Interviewer: What is the target?

Designer: It is ThiS from Clostridia, a small sulfur carrier in thiamine biosynthesis. The binder is an antibody Fv.

Interviewer: Here is the target sequence: MIINGTEMIFENGITITTLLTHLNLSSEKVVIEVNYEIIPKENYENHKLYKADIIEVVSFVGGG

And here is the starting design: VH: DVQLVESGGGLVQPGGSLRLSCTVSGISVSNYVFTWVRQAPGKGLEYIGYISLLDVTYYADSVKGRFTISKDTSKNTVYLQMNSLRAEDTAVYYCARASKEVRTADLWGQGTLVTVSS VL: DIQMTQSPSTLSASVGDRVTITCQSSQNVFSENYLSWYQQKPGKAPKLLIYWASSLQSGVPSRFSGSGSGTEFTLTISSLQPDDFATYYCAGRFGGNLRTFGQGTKLEIK

Predicted complex (target, then binder):
């Protein structure tokens, strides 16, 4: 799968939550786009990812 | 009825700057990926870059550091800011949309001509 | 550095002919099938014909078809029509969000 412009290899069918753990990112502090669609946070635990997916992850560094 | 209309092309000196606009109607720019592609006179198509739904941008090496893609959702417009222009940047510049169903440029504007010459 | 090479560069054909254009890349396209075909007529923007190597875009006549995977791809026009004389481009997506076009194939009337 491509993540932020870098090809990375993960097990097929991992969830967004698992991906974020591998990337050392908090789900509360990110927005994620999968295959040209923004995925709501409530779906992170159930949304499965595959080798052909194109992913953008943006972290928000915010006070508060 | 979805339309993409490029504007802002013209004659510019080498080393100069120019901003192209892609004005979009019938869809929201916030919901799609947008791509810039150029074509030098009598030549083939060349990828410039794109902007994702999250405003993440990617650029071809030939323009990286000189060109910037952005969007303004209040004006429903995608921009291409071109700096440090060179003669080899002379081309027709197209904007194009990529849908989530197709994930490649599936709707194109008419293009706008940029000529870089002294 | 990724190269996409179309063959032939120019093709002359008659109405009713079967036409084949090939596109070869120096590296596998992303997911083996992230390749598109575009048609362009003079003074006009490109038009998408085929995406994901073989999927026909809505509104494109069924005489157009695409095939291939990995590094070699083919666009076929089963029975050439007058409207099909144009320049054709393949376009590939590669790892690291790299994208490139082939150099084009000009299809001319014989």
């Amino acid at each position: 799968m491509i993540i932020n412009g870098t090809e990375m290899i993960f097990e097929n069918g991992i969830t967004i939550t698992t991906l974020l753990t591998h990337l050392n990112l908090s789900s509360e502090k990110v927005v994620i786009e999968v295959n040209y669609e923004i995925i709501p946070k409530e779906n992170y635990e159930n949304h499965k990812l595959y080798k052909a997916d194109i992913i953008e992850v943006v972290s928000f560094v915010g006070g508060g | 009825d979805v339309q993409l209309v490029e504007s802002g092309g013209g004659l510019v000196q080498p080393g100069g700057s120019l901003r192209l606009s892609c004005t979009v109607s019938g869809i929201s720019v916030s919901n799609y990926v947008f791509t810039w592609v150029r074509q030098a006179p009598g030549k083939g198509l060349e990828y410039i870059g794109y902007i994702s739904l999250l405003d993440v941008t990617y650029y071809a090496d030939s323009v990286k550091g000189r060109f910037t893609i952005s969007k303004d959702t209040s004006k429903n417009t995608v921009y291409l800011q071109m700096n440090s222009l060179r003669a080899e940047d002379t081309a027709v510049y197209y904007c194009a949309r990529a849908s989530k169903e197709v994930r490649t440029a599936d709707l194109w504007g008419q293009g706008t001509l940029v000529t870089v010459s002294s | 550095d990724i190269q996409m090479t179309q063959s032939p560069s120019t093709l002359s054909a008659s109405v009713g002919d079967r036409v084949t254009i090939t596109c070869q890349s120096s590296q596998n396209v992303f997911s083996e099938n992230y390749l598109s075909w575009y048609q362009q007529k003079p003074g006009k923007a490109p038009k998408l014909l085929i995406y994901w190597a073989s999927s026909l875009q809505s509104g494109v006549p069924s005489r157009f078809s695409g095939s291939g995977s990995g590094t070699e791809f083919t666009l076929t026009i089963s029975s050439l029509q007058p409207d099909d004389f144009a320049t054709y481009y393949c376009a590939g997506r590669f790892g690291g969000n790299l994208r490139t076009f082939g150099q084009g194939t000009k299809l001319e009337i014989k």

Where is the site?

Designer: It spans strands and loops, mixing hydrophobic residues such as I2, Y36, I38 and I54 with acidic E7, E33, E37 and E56. Target residues have no prefix, H: and L: mark the heavy and light chains, and numbering is sequential along each. Every structure and outcome here is a computed estimate, not a measurement.

Interviewer: The first step combines H:L54F, L:S31D and L:N97D. What do the original residues touch?

Designer: H:L54 nestles among V31, I32, E33, I38, E56 and V58, L:S31 meets A52, and L:N97 meets G5. Predicted binding is far weaker, with no reliable pose. The ring may crowd its niche, or the aspartates may repel this acidic surface.

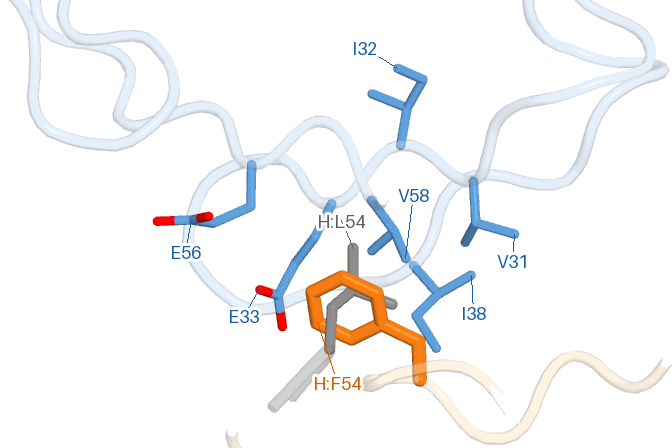
H:L54F among V31, I32, E33, I38, E56 and V58, with the old side chain gray, the new orange and the target blue. Each close-up shows one of several predicted models, with close polar atoms joined by dashes; the discussion ignores those that don't recur across predictions.

Interviewer: What about H:L53F alone?

Designer: The leucine lies against E33, Y36, E37 and I38, its backbone hydrogen-bonded to E33. The mutation is predicted to destabilize the complex severely. No convincing placement emerges, suggesting that a rigid ring fits poorly here.

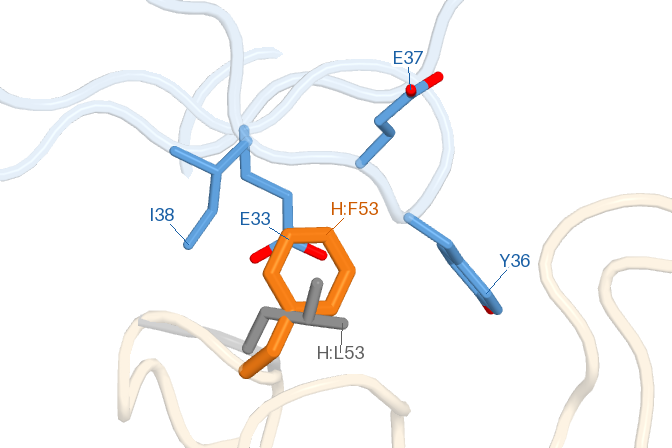
H:L53F overlaid on the earlier pose, beside E33, Y36, E37 and I38.

Interviewer: And L:G96L?

Designer: This glycine only grazes I2, G5 and E7. Computed binding drops sharply, and the pose becomes uncertain. The loop may need glycine's flexibility or small size.

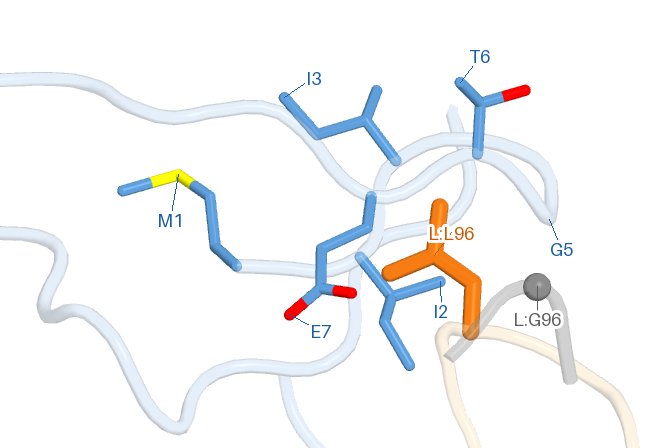
L:G96L overlaid on the earlier pose, near I2, G5 and E7.

Interviewer: How does L:Y34F fare?

Designer: The tyrosine rests on I54. Predicted binding is essentially unchanged, so the starting design stays. Phenylalanine keeps that contact, and H:R103 gains a hydrogen bond to the A52 backbone. The hydroxyl seems dispensable.

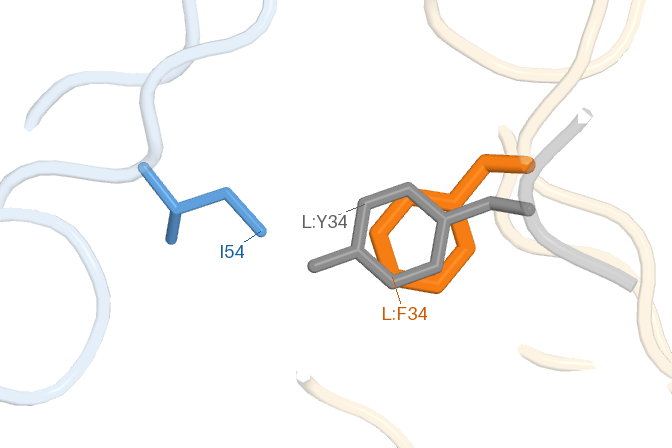
L:Y34F next to I54.

Interviewer: Suppose L:Y34F comes with H:L53V and L:F30D.

Designer: Besides the contacts described, L:F30 covers I2, A52 and I54. This variant is predicted to bind more weakly. H:V53 no longer reaches E37, both altered light-chain residues disengage, and L:R93 loses its hydrogen bond to Y36. Reduced hydrophobic coverage is a plausible cause.

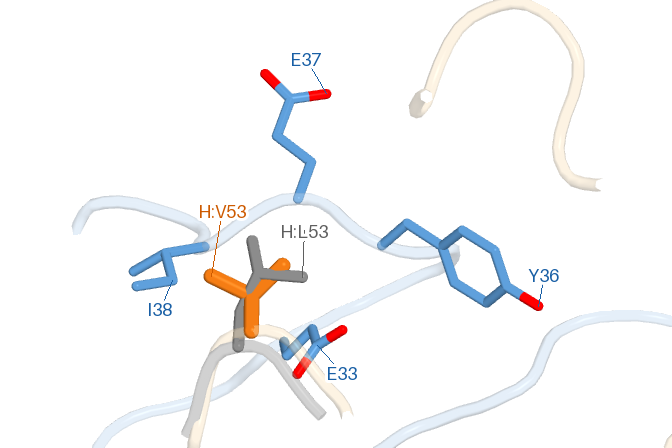
H:L53V beside E33, Y36, E37 and I38.

Interviewer: What does L:G95P do?

Designer: The glycine just brushes I2 and E7. Proline is predicted to stabilize the complex, giving the best design so far. It packs against E7, probably supplying surface that glycine lacks, and it may also steady the loop.

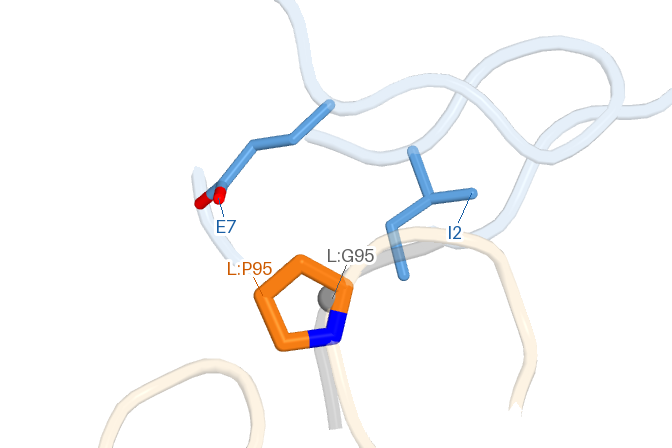
L:G95P near I2 and E7.

Interviewer: On that design, what about H:Y58W?

Designer: The tyrosine contacts N4, G5 and E56, hydrogen-bonding to E56 and the G5 backbone. Computed binding goes down. Tryptophan still meets N4 and G5 but loses the hydrogen bonds, which suggests that tyrosine's hydroxyl matters here.

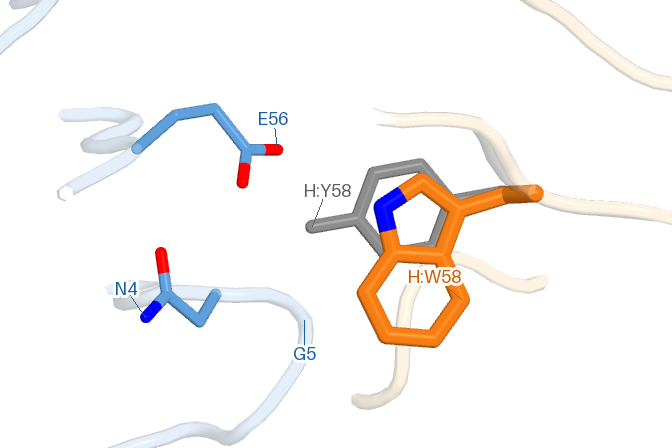
H:Y58W with N4, G5 and E56.

Interviewer: Take L:R93F, L:P95V, L:L98T and L:R99Y together.

Designer: The arginines hydrogen-bond to Y36, and L:R93 also touches I54. L:P95 meets E7, while L:L98 has no lasting contact. Predicted binding is stronger, and all four mutations carry forward. L:F93 keeps the I54 contact, L:V95 reaches I2 as well as E7, and L:Y99 bonds to Y36. Better hydrophobic coverage may help, though no single mutation can take the credit.

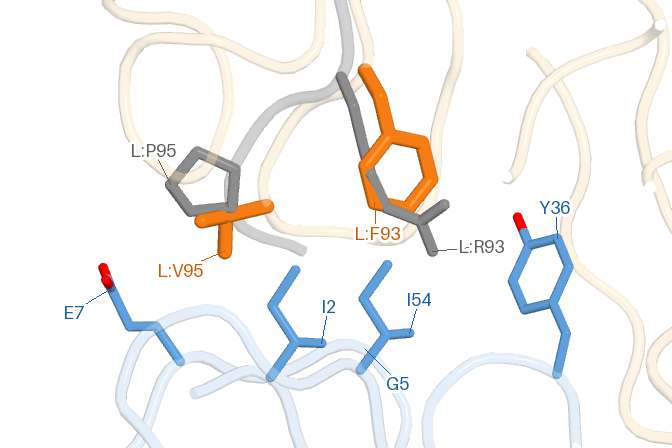
L:P95V and L:R93F with I2, G5, E7, Y36 and I54.

Interviewer: What happens with H:L54E, H:Y58E and L:F30V?

Designer: H:L54 fills its niche, H:Y58 bonds to G5 and E56, and L:F30 now spans M1, I2, A52, D53 and I54. Computed binding falls steeply, leaving no trustworthy pose. Glutamates near E33 and E56 probably repel them, and valine offers less surface.

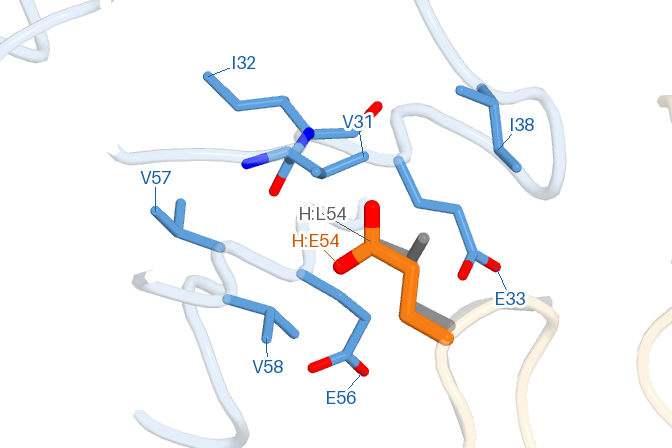
H:L54E overlaid on the earlier pose, among V31, E33, I38, E56 and V58.

Interviewer: And H:S52D, H:L54Q, L:F93R and L:G96I?

Designer: H:S52 hydrogen-bonds to E33 beside H:L54, L:F93 rests on I54, and L:G96 now bonds to G5, backbone to backbone. The set is predicted to destabilize the complex greatly. Without a dependable pose, I can only suspect the acid facing E33, the polar replacement for leucine, or bulk at L:96.

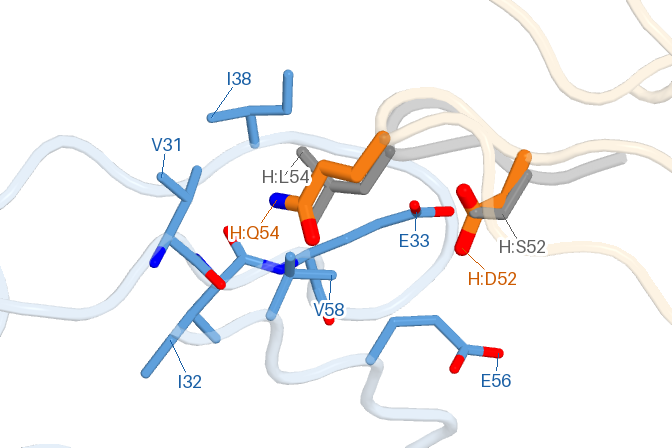
H:L54Q and H:S52D overlaid on the earlier pose, near V31, E33, I38 and E56.

Interviewer: How about H:Y50G, H:A105P and L:Y34A?

Designer: H:Y50 skims E56, H:A105 makes no persistent contact, and L:Y34 touches I54 and bonds to the A52 backbone. The variant is predicted to bind more tightly and becomes the best design so far. None of the new residues steadily touches the target. H:R103 picks up the A52 backbone bond, while L:Y99 loses its bond to Y36. These contacts don't readily explain the gain.

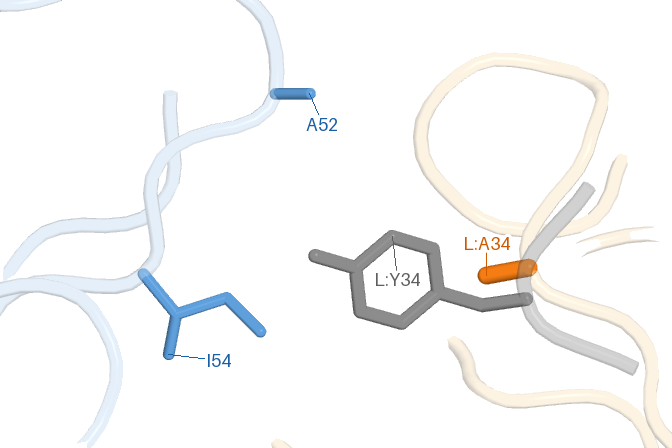
L:Y34A near A52 and I54.

Interviewer: From there, consider H:V33L, H:V56I, L:F93L and L:V95Y.

Designer: The originals touch Y36, E56, I54, and T6 with E7, respectively. Predicted binding is much weaker. H:I56 adds V58 and L:Y95 bonds to E7, but L:L93 hardly reaches I54 and H:Y58 loses its G5 bond. The larger side chains may disturb the fit while the smaller leucine leaves a gap.

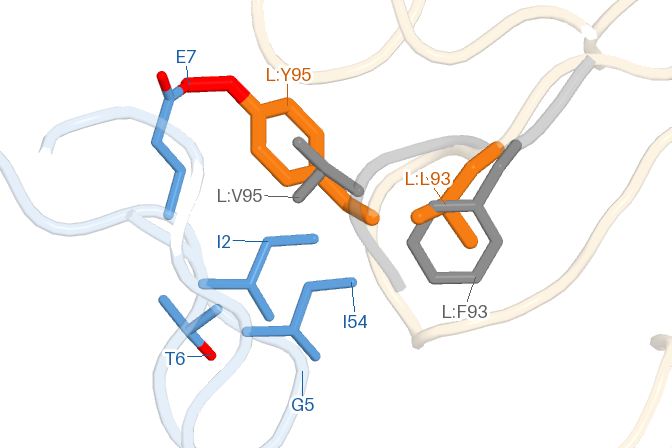
L:V95Y and L:F93L with I2, G5, T6, E7 and I54.

Interviewer: What follows from H:R103I, L:S31D and L:N97Y?

Designer: H:R103 lies against Y36 and hydrogen-bonds to N35 and the A52 backbone. L:S31 meets A52, and L:N97 now bonds to E56. Computed binding goes down a long way. L:Y97 makes extensive contacts, including N4, G5, I54 and E56, but H:Y58 loses N4 and G5, and the arginine's bonds disappear. The new tyrosine may displace an established anchor, so added contacts need not help.

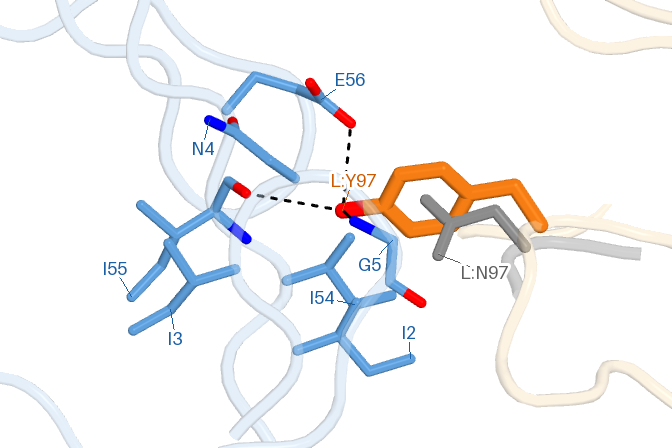
L:N97Y among I2, N4, G5, I54, I55 and E56.

Interviewer: And H:L53I, L:F94L and L:N97M?

Designer: H:L53 reaches across to E37, L:F94 grazes I2, and L:N97 holds E56. The combination is predicted to bind more weakly. Isoleucine misses E37, as valine did. L:M97 trades the E56 bond for packing on I2 and I54, and L:G96 loses its G5 bond. The extra hydrophobic contact apparently fails to compensate.

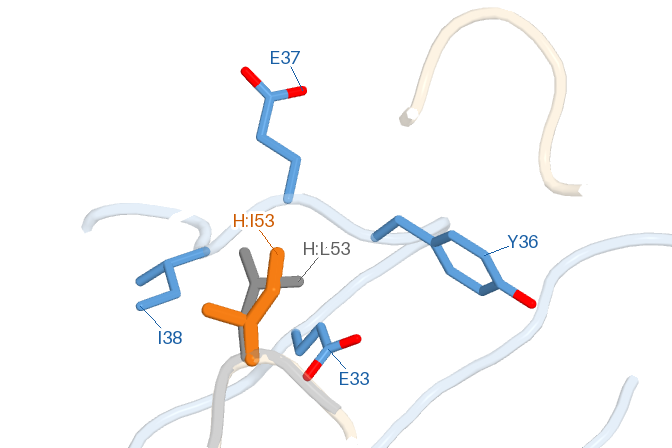
H:L53I beside E33, Y36, E37 and I38.

Interviewer: What about L:F30W, L:F94W and L:V95P?

Designer: L:F30 covers M1, I2, A52 and I54, L:F94 lightly touches I2, and L:V95 meets T6 and E7. These mutations are predicted to destabilize the complex. L:W30 gains E7 and an A52 backbone bond but leaves I54, while H:R103 and L:S31 lose A52. Proline helped earlier, so I suspect the tryptophans, though valine may simply be preferable.

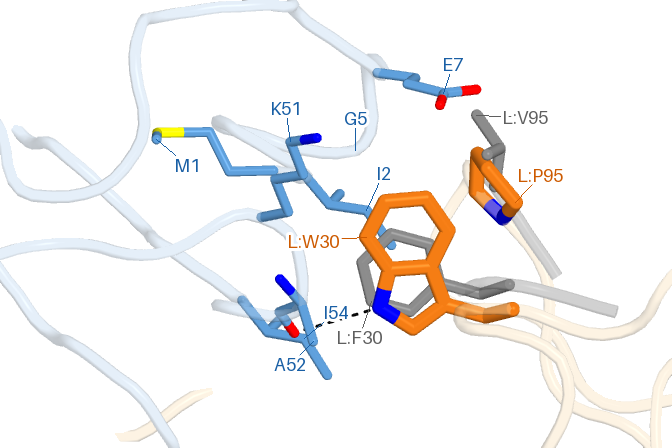
L:F30W and L:V95P with M1, I2, E7, A52 and I54.

Interviewer: And H:V33L, H:R103E, L:S55N and L:F93L?

Designer: H:V33 and H:R103 contact Y36, the arginine also bonding to N35 and A52. L:F93 rests on I54, and L:S55 has no regular contact. Predicted binding is far weaker, and no credible pose remains. Charge reversal near an acidic surface is one suspect, but H:V33L and L:F93L also appeared in an earlier setback.

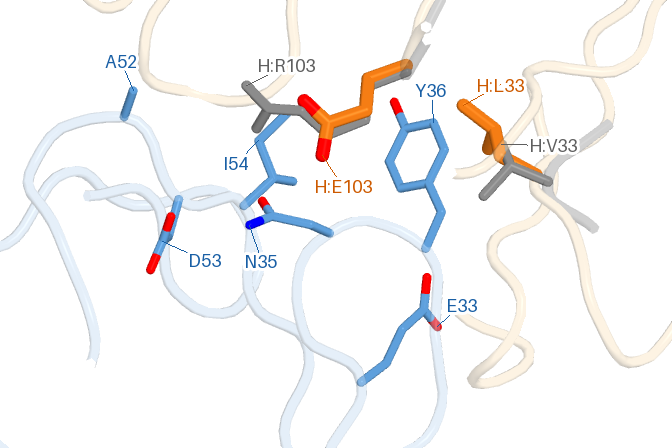
H:R103E and H:V33L overlaid on the earlier pose, near N35, Y36, A52 and I54.

Interviewer: Which design is best overall?

Designer: It carries H:Y50G, H:A105P, L:Y34A, L:R93F, L:G95V, L:L98T and L:R99Y. It has a confidently modelled interface and is predicted to bind far more tightly than the start.

Its sequence is: VH: DVQLVESGGGLVQPGGSLRLSCTVSGISVSNYVFTWVRQAPGKGLEYIGGISLLDVTYYADSVKGRFTISKDTSKNTVYLQMNSLRAEDTAVYYCARASKEVRTPDLWGQGTLVTVSS VL: DIQMTQSPSTLSASVGDRVTITCQSSQNVFSENALSWYQQKPGKAPKLLIYWASSLQSGVPSRFSGSGSGTEFTLTISSLQPDDFATYYCAGFFVGNTYTFGQGTKLEIK

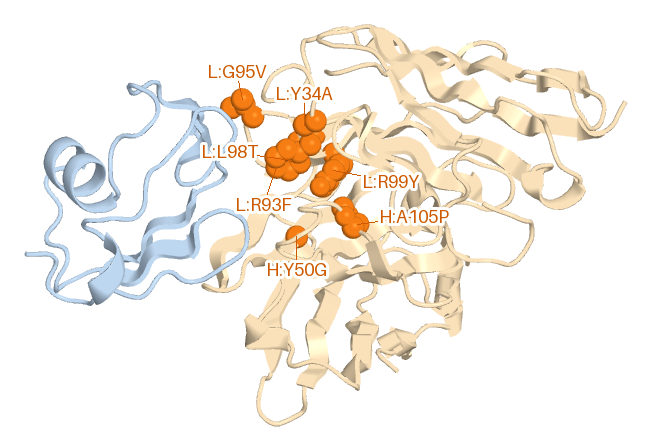
The final complex, with the target pale blue, the binder pale orange and side chains that differ from the start as orange spheres.

Interviewer: What does this target want from a binder?

Designer: The predictions favor leucines at H:53 and H:54 around E33 and I38, and tyrosine at H:58 bonding to G5 and E56. The best design also keeps H:S52 bonded to E33, H:K100 in a salt bridge with E37, and H:R103 against N35, Y36 and A52.

On the light chain, they favor phenylalanines at L:30 and L:93 over I54, a compact valine or proline at L:95 against E7, glycine at L:96, and asparagine at L:97 facing E56. They disfavor new acidic residues at the interface and extra bulk at H:53, H:58 or L:96. Many of these preferences rest on combined mutations, so the single changes at those three positions and L:95 give the clearest evidence.